Side-chain replacements in a minibinder for a RimI-like acetylase

The starting design was a 68-residue minibinder lying along an edge strand of its target, a ribosomal protein S18 acetylase RimI-like enzyme from Bacillales, with its own helix against a target helix. All structures and outcomes here came from model predictions, and none from experiment.

Target sequence: MIRIRSANIKDADTVVDMVIKLLTELTGGTRAIDKESLLNVCLEQLEKKIMYTPFLALSETNQCVGMITVAESFALHSGGRFGIIQEFYVSPEHRSSKIGQQLLTTVVEYGKKNQWRRIEVGAPNPLTWERTVSFYKREGFTEIGPRLKLILDEGNS

Starting binder: RRVYVEPLRSIEENGVKYPQALVRWDDDDDDDDDDDDDDDDDGNPIVFLGETAEEAMDFANGFARLLQ

Here is the predicted structure of the unmutated complex.
């Protein structure tokens, strides 16, 4: 039996471990990940309740088998408040569409309660992550365009 | 498909008390006979925890609508 709930401050290690698993899978394990830095940032967000909300899927043995995280944002052109899915990971041995659907439903209902106008997600490269993009499209997401980034960290290369 | 949603007693996790709502469903058994054991038990039943009983029920009802 799976349980889904929001993370609290005592879940910070679990949240970070799930993010590390996601990053490891996305990078093929080729990038060093600073767990202590992520933990410090995670604790700060969870303690201050600054618009970052992780939802955990937990097994009967209290193992985290999936996580979706959402941040609230604002854009006038989007009609106001909206949500951005930041991390979405389901452990490989639990990759059924139902656990993913259950986590996404939680974010959808959370967004409705918070009067969000929409939910966005940065889809990964479609050629590499076709299954992930197909999942979002089946759940009603439509493409809105590519995301671009500019790195601002000095000397971090 | 028949879908059942019910509130449950609160549970404590990591020092926080959560109201709960359960969703379970029965698959329609007139569909096919190849269905051995690989999709019906996956995530059934599921429990949603909320900060309030209303939030837990909102999560549960939201998922129940997808199953119908």

The binder's Val47 and Leu49 paired through their backbones with the target strand at Ile2 and Ile4. Nearby, binder Glu13 and Tyr18 met the target's Arg3, Arg5 and Asn8, while binder Phe59 and Phe63 rested on the helix spanning Gln101 to Tyr110. Each mutant was built from the best design so far, called the reference, and compared with it.

The first mutant changed Leu49 to Ser and Phe63 to Tyr. The leucine had packed on target Arg3 and Arg5, and the phenylalanine on Gln101, Gln102 and Thr105. In the computational screen, the pair was predicted to strengthen binding, and it became the reference. Ser49 gave up Arg3 but preserved the strand pairing. Tyr63 kept its packing and added a hydrogen bond to Gln102, so a hydroxyl plausibly suited this polar patch, though either replacement could have contributed.

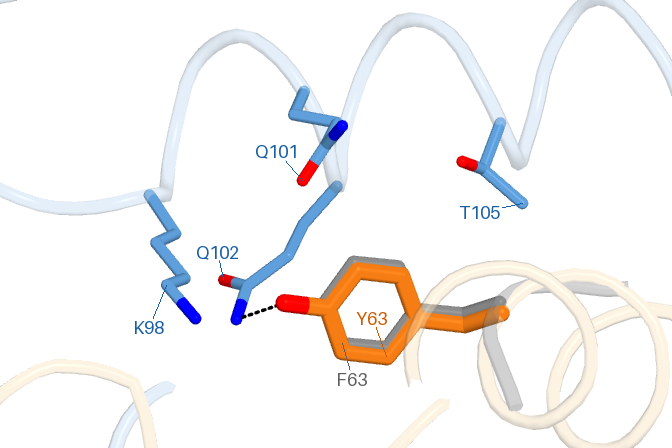
Phe63 to Tyr near target Gln101, Gln102 and Thr105, with the old side chain gray, the new one orange and target residues blue. The close-ups each come from a single predicted structure, whose polar contacts are dashed; the text follows the consensus of the predictions, so the two can differ.

Next came Asp42 to Glu, in a loop grazing target Ser97, and Tyr63 to Phe, at the hydrogen bond to Gln102. Predicted binding came out far weaker than for the reference. No reliable pose emerged. Losing the hydroxyl may have hurt, but the starting design had docked with Phe63, so that was hardly a full explanation.

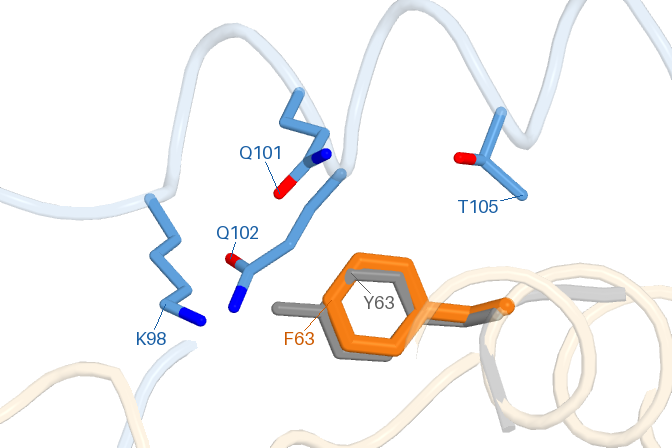
Tyr63 to Phe beside target Gln101, Gln102 and Thr105.

Glu13 to Tyr was paired with Asp58 to Glu. Glu13 had formed salt bridges with target Arg3 and Arg5, while Asp58 only brushed Glu109. With these introduced, the modelled complex was weaker. Tyr13 still lay on Arg5 and Glu58 remained peripheral, but the salt bridges were gone, as was binder Tyr18's hydrogen bond to Arg5. A neutral ring was probably a poor substitute for an acid between arginines.

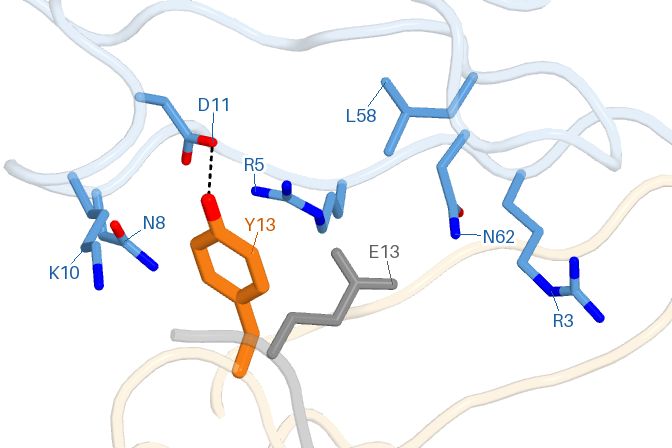
Glu13 to Tyr near target Arg3, Arg5 and Asn8.

Another mutant took Phe59 to Asp and Leu67 to Phe. Phe59 had sat on target Thr106, Glu109 and Tyr110, whereas Leu67 had no lasting contact. This variant was expected to bind far more weakly, and it could not be placed with confidence. The likely trouble was exchanging a large packing surface for a small acid beside Glu109.

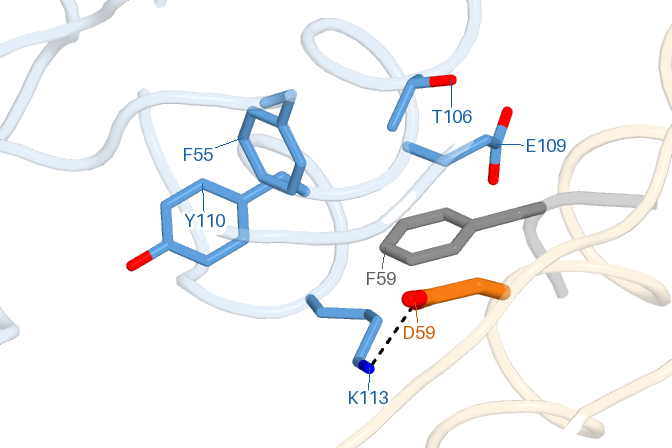
Phe59 to Asp among target Phe55, Thr106, Glu109 and Tyr110.

Then came Tyr18 to Asp and Gly43 to His. The tyrosine had hydrogen-bonded to target Arg5 and Asn8, and the glycine's backbone to Gln102. The screen predicted weaker binding. His43 packed on Ile2 and Ile99 in place of its hydrogen bond, and Asp18 scarcely reached Arg3. Binder Glu13, Asn14 and Val16 also lost contacts, suggesting that the tyrosine had steadied that whole corner.

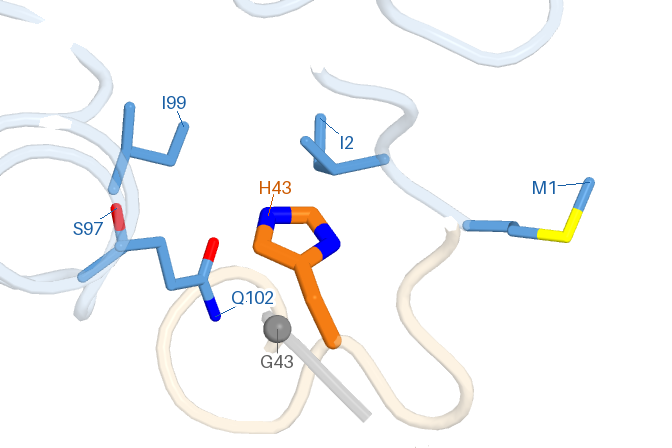
Gly43 to His near target Ile2, Ile99 and Gln102.

Asp42 to His was tried with Ile46 to Leu. Asp42 had skimmed target Ser97, and Ile46 had packed on Ile4 and Gln102. Computed binding came out weaker. His42 made little contact and Leu46 additionally reached Ile2, but binder Gly43 and Tyr63 both lost their hydrogen bonds to Gln102. The differently branched side chain may have disturbed the fit around that glutamine.

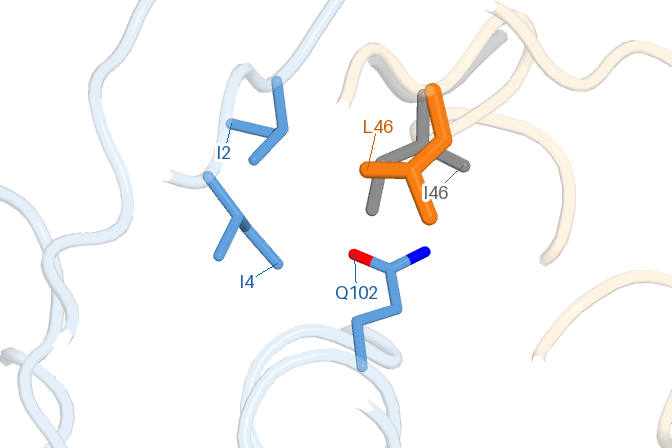
Ile46 to Leu beside target Ile2, Ile4 and Gln102.

The following replacements were both in loops: Asn14 to Gly, which had leaned on target Lys10, and Asp37 to Ala, which had no steady partner. The modelled complex was tighter, and this mutant became the reference. Gly14 made only glancing contacts and Ala37 none that lasted, but binder Glu13 gained a backbone hydrogen bond to Asn8. Glycine's flexibility may have let the turn settle closer, although the alanine's share was unknown.

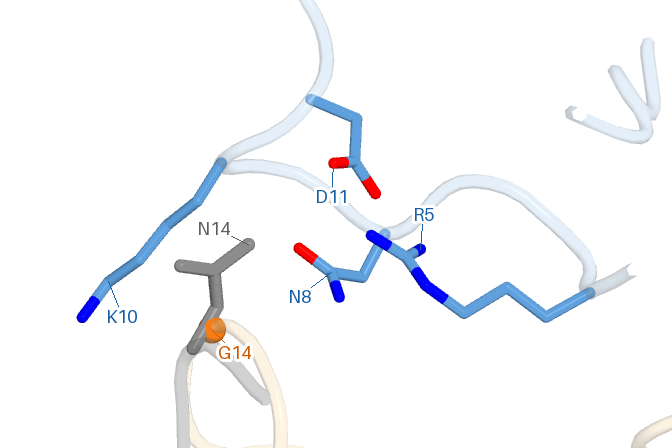
Asn14 to Gly near target Asn8, Lys10 and Asp11.

Arg9 to Pro and Asp42 to Asn altered loop residues that had no consistent target contact in this reference. Binding was expected to be on par with the reference, which was retained. Pro9 stayed clear of the target and Asn42 only grazed Lys98, so there was apparently little to gain or lose.

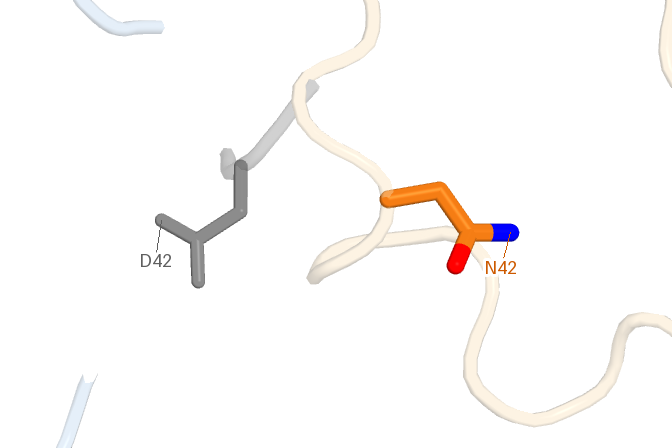
Asp42 to Asn, with the old binder laid onto the new pose and no target residue close enough to draw.

Gln20 to Glu came with Glu55 to Trp. The glutamine had lightly touched target Arg3, and the glutamate had packed on Lys113 and formed a salt bridge with it. The screen predicted much weaker binding. There was no dependable pose to inspect, but putting a bulky neutral ring in place of the lysine's charge partner was a plausible cause.

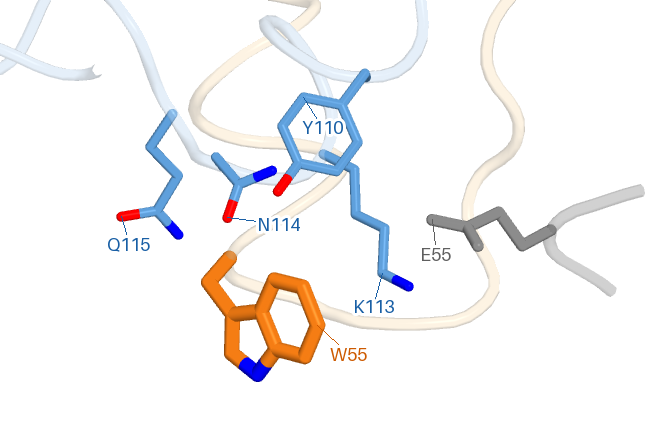
Glu55 to Trp near target Tyr110 and Lys113, with the variant laid onto the earlier design's pose.

The next mutant combined Phe48 to Trp, on the pairing strand against target Ile4 and Gln102, with Glu51 to Gly, in a loop without stable target contact. Predicted binding came out far weaker, again with no convincing pose. Tryptophan may have been too large for the space, or glycine may have loosened the link between strand and helix.

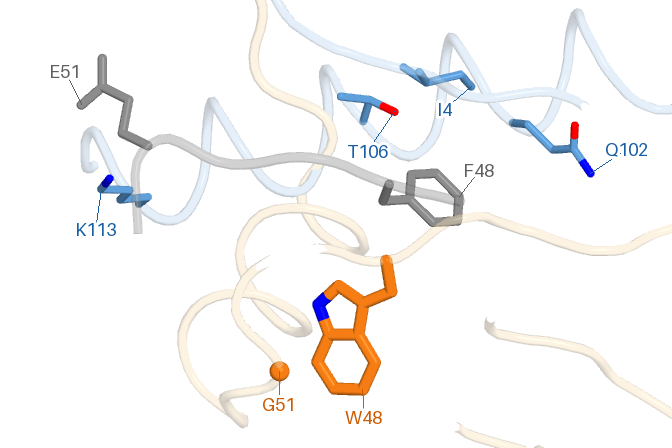
Phe48 to Trp and Glu51 to Gly, laid onto the earlier design's pose, with target Ile4, Gln102, Thr106 and Lys113.

Asp58 to Pro and Phe59 to Met changed neighbours in the binder helix, the first just touching target Glu109 and the second covering Thr106, Glu109 and Tyr110. The modelled complex was much weaker. Met59 reached the same residues, but binder Phe48 came off Ile4. Proline could have distorted the helix, and flexible methionine may have supported the packing less well than a ring.

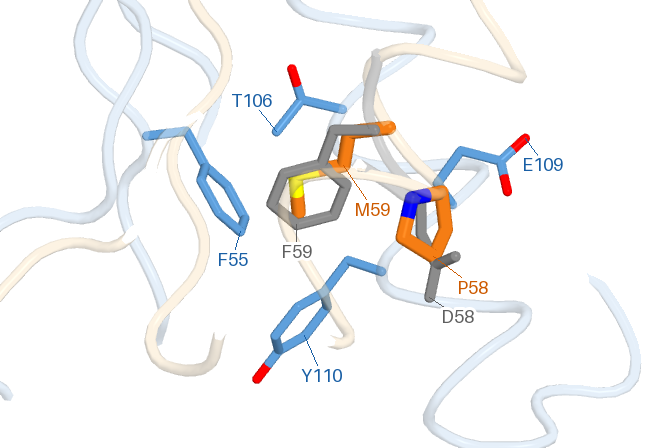
Phe59 to Met and Asp58 to Pro by target Phe55, Thr106, Glu109 and Tyr110.

Glu13 to Asp was then combined with Leu66 to Arg. Glu13 had bridged target Arg3 and Arg5, and Leu66 had rested on Gln101. This variant was expected to bind more weakly. Asp13 kept the glutamate's contacts, and Arg66 added a salt bridge to Glu139, while binder Gly43 lost its hydrogen bond to Gln102. That loss may have mattered, but the contacts gave no clear explanation.

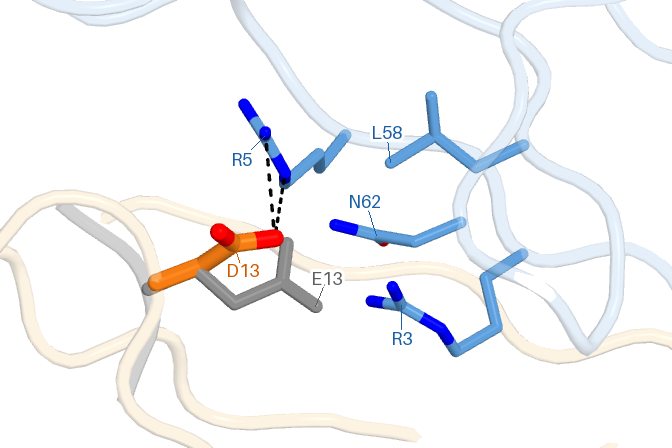
Glu13 to Asp beside target Arg3 and Arg5.

Glu51 to Tyr and Phe59 to Tyr involved a loop residue with no regular partner and the ring on target Thr106, Glu109 and Tyr110. The screen predicted essentially unchanged binding, so the reference stood. Tyr51 found a hydrogen bond to Ser6, and Tyr59 packed as before. Position 59 seemed to accept either of these rings.

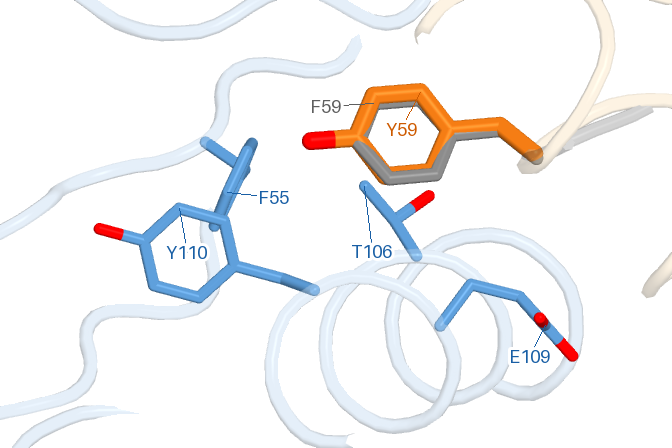
Phe59 to Tyr among target Phe55, Thr106, Glu109 and Tyr110.

Ser49 to Glu was tested with Tyr63 to Phe. The serine had paired with target Ile4 and touched Arg5, and the tyrosine had hydrogen-bonded to Gln102. Computed binding came out far weaker, without a trustworthy pose. Both mutants restoring Phe63 had now behaved this way, which pointed toward the hydroxyl, although each carried a new glutamate too.

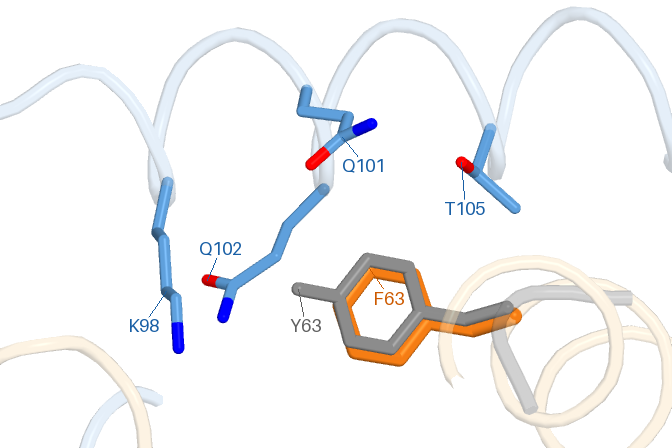
Tyr63 to Phe near target Lys98, Gln101, Gln102 and Thr105.

Tyr18 to Leu was joined with Phe59 to Met. Tyr18 had hydrogen-bonded to target Arg5, Asn8 and the Ser6 backbone, and Phe59 had covered Thr106, Glu109 and Tyr110. The modelled complex was much weaker. Leu18 kept only its packing on Arg5, and Met59 missed Tyr110. Binder Glu13 and Val16 lost Asn8, and Phe48 again left Ile4, so both patches had probably loosened.

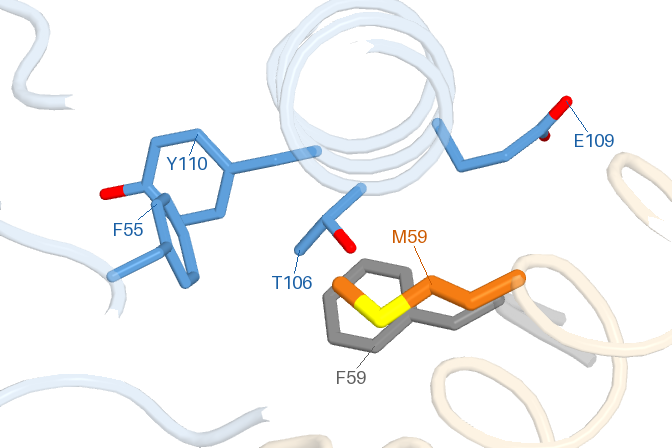
Phe59 to Met beside target Thr106, Glu109 and Tyr110.

Asp41 to Tyr and Ser49 to Ala followed. The aspartate had skirted target Met1, Ile2 and Ser59, while the serine had paired with Ile4 and packed on Arg5. This variant was expected to bind more strongly, and it became the reference. Ala49 kept the same contacts and Tyr41 merely brushed Ser97, leaving the gain unexplained. Shedding an unneeded hydroxyl, or a charge from the very acidic loop, may have helped.

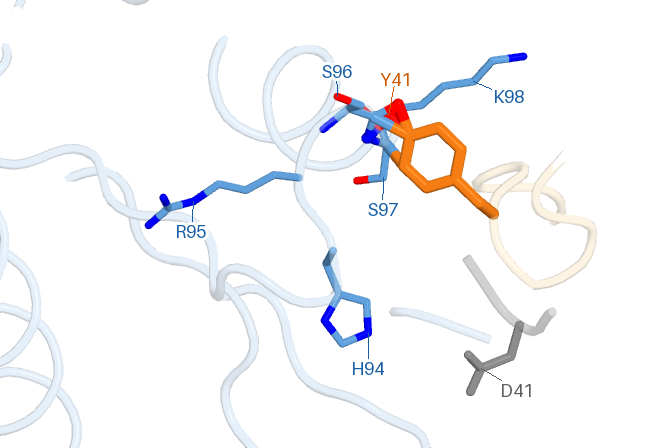
Asp41 to Tyr near target Ser96, Ser97 and Lys98, with the old binder laid onto the new pose.

Tyr18 to Gln and Tyr41 to Phe changed the residue bonded to target Arg5, Ser6 and Asn8 and the one grazing Ser97. The screen predicted weaker binding. Phe41 still grazed Ser97, but Gln18 bonded to Arg3 instead, and binder Glu13 and Val16 lost Asn8. Binder Phe59 also left Phe55, although Glu55 regained its salt bridge to Lys113. Polarity alone apparently could not replace tyrosine's shape and reach.

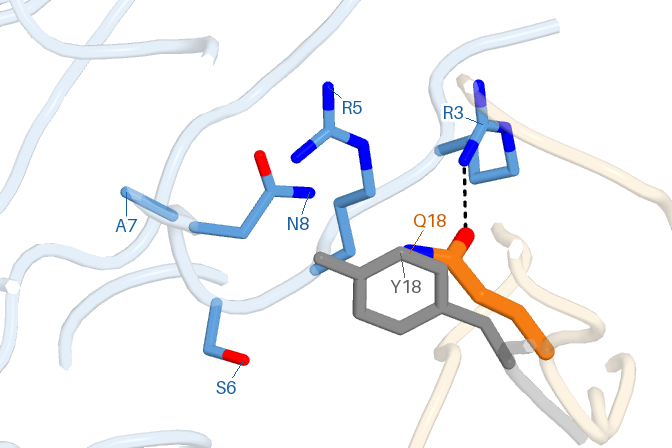
Tyr18 to Gln near target Arg3, Arg5, Ser6 and Asn8.

Asp42 to Asn returned alongside Glu55 to Lys. In this reference, Asp42 lightly touched target Lys98, and Glu55 lightly touched Tyr110 and Lys113. Predicted binding came out far weaker. Lys55 held no steady contact, and the binder lost contacts with Asn8 and Ser6 while picking up others at Arg3, Lys10 and Ser96. Since Asn42 had appeared harmless earlier, repulsion between Lys55 and target Lys113 was the likelier cause.

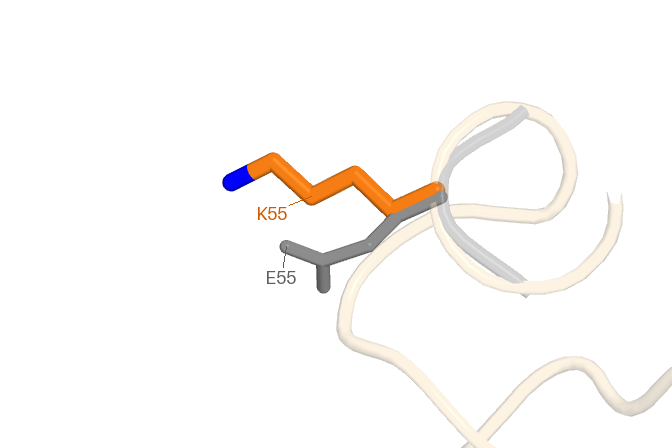
Glu55 to Lys, with the old binder laid onto the new pose and no target residue close enough to draw.

The best design overall was the mutant that introduced Tyr41 and Ala49. Relative to the start it carried Asn14 to Gly, Asp37 to Ala, Asp41 to Tyr, Leu49 to Ala and Phe63 to Tyr. It was predicted to bind far better than the starting design, with a confidently modelled interface.

Final binder: RRVYVEPLRSIEEGGVKYPQALVRWDDDDDDDDDDDADDDYDGNPIVFAGETAEEAMDFANGYARLLQ

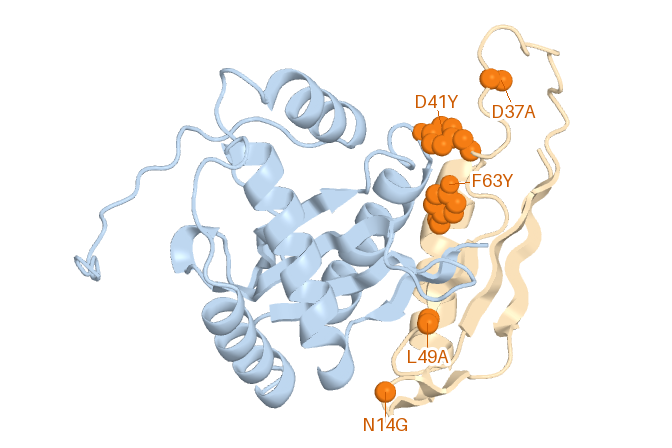
The whole final complex, with the target pale blue, the binder pale orange and side chains differing from the start as orange spheres.

Because replacements came in pairs, the lessons for single positions remained inferences. The predictions favored a binder strand paired with target Ile2 and Ile4, carrying Ile46, Val47, Phe48 and a small neutral residue at 49. Beside it, they favored Glu13 against target Arg3 and Arg5, a glycine at 14, and Tyr18 reaching Arg5, Ser6 and Asn8. Along the target helix, they favored Phe or Tyr at binder position 59 over Thr106 and Tyr110, an acid at 55 near Lys113, Leu66 on Gln101, and hydrogen bonds to Gln102 from Tyr63 and the Gly43 backbone. The choices to avoid, by these predictions, were giving up the rings at 18 and 59 or the hydroxyl at 63, adding bulk at 43 or 48, putting proline in the helix, and placing a positive charge opposite target Lys113.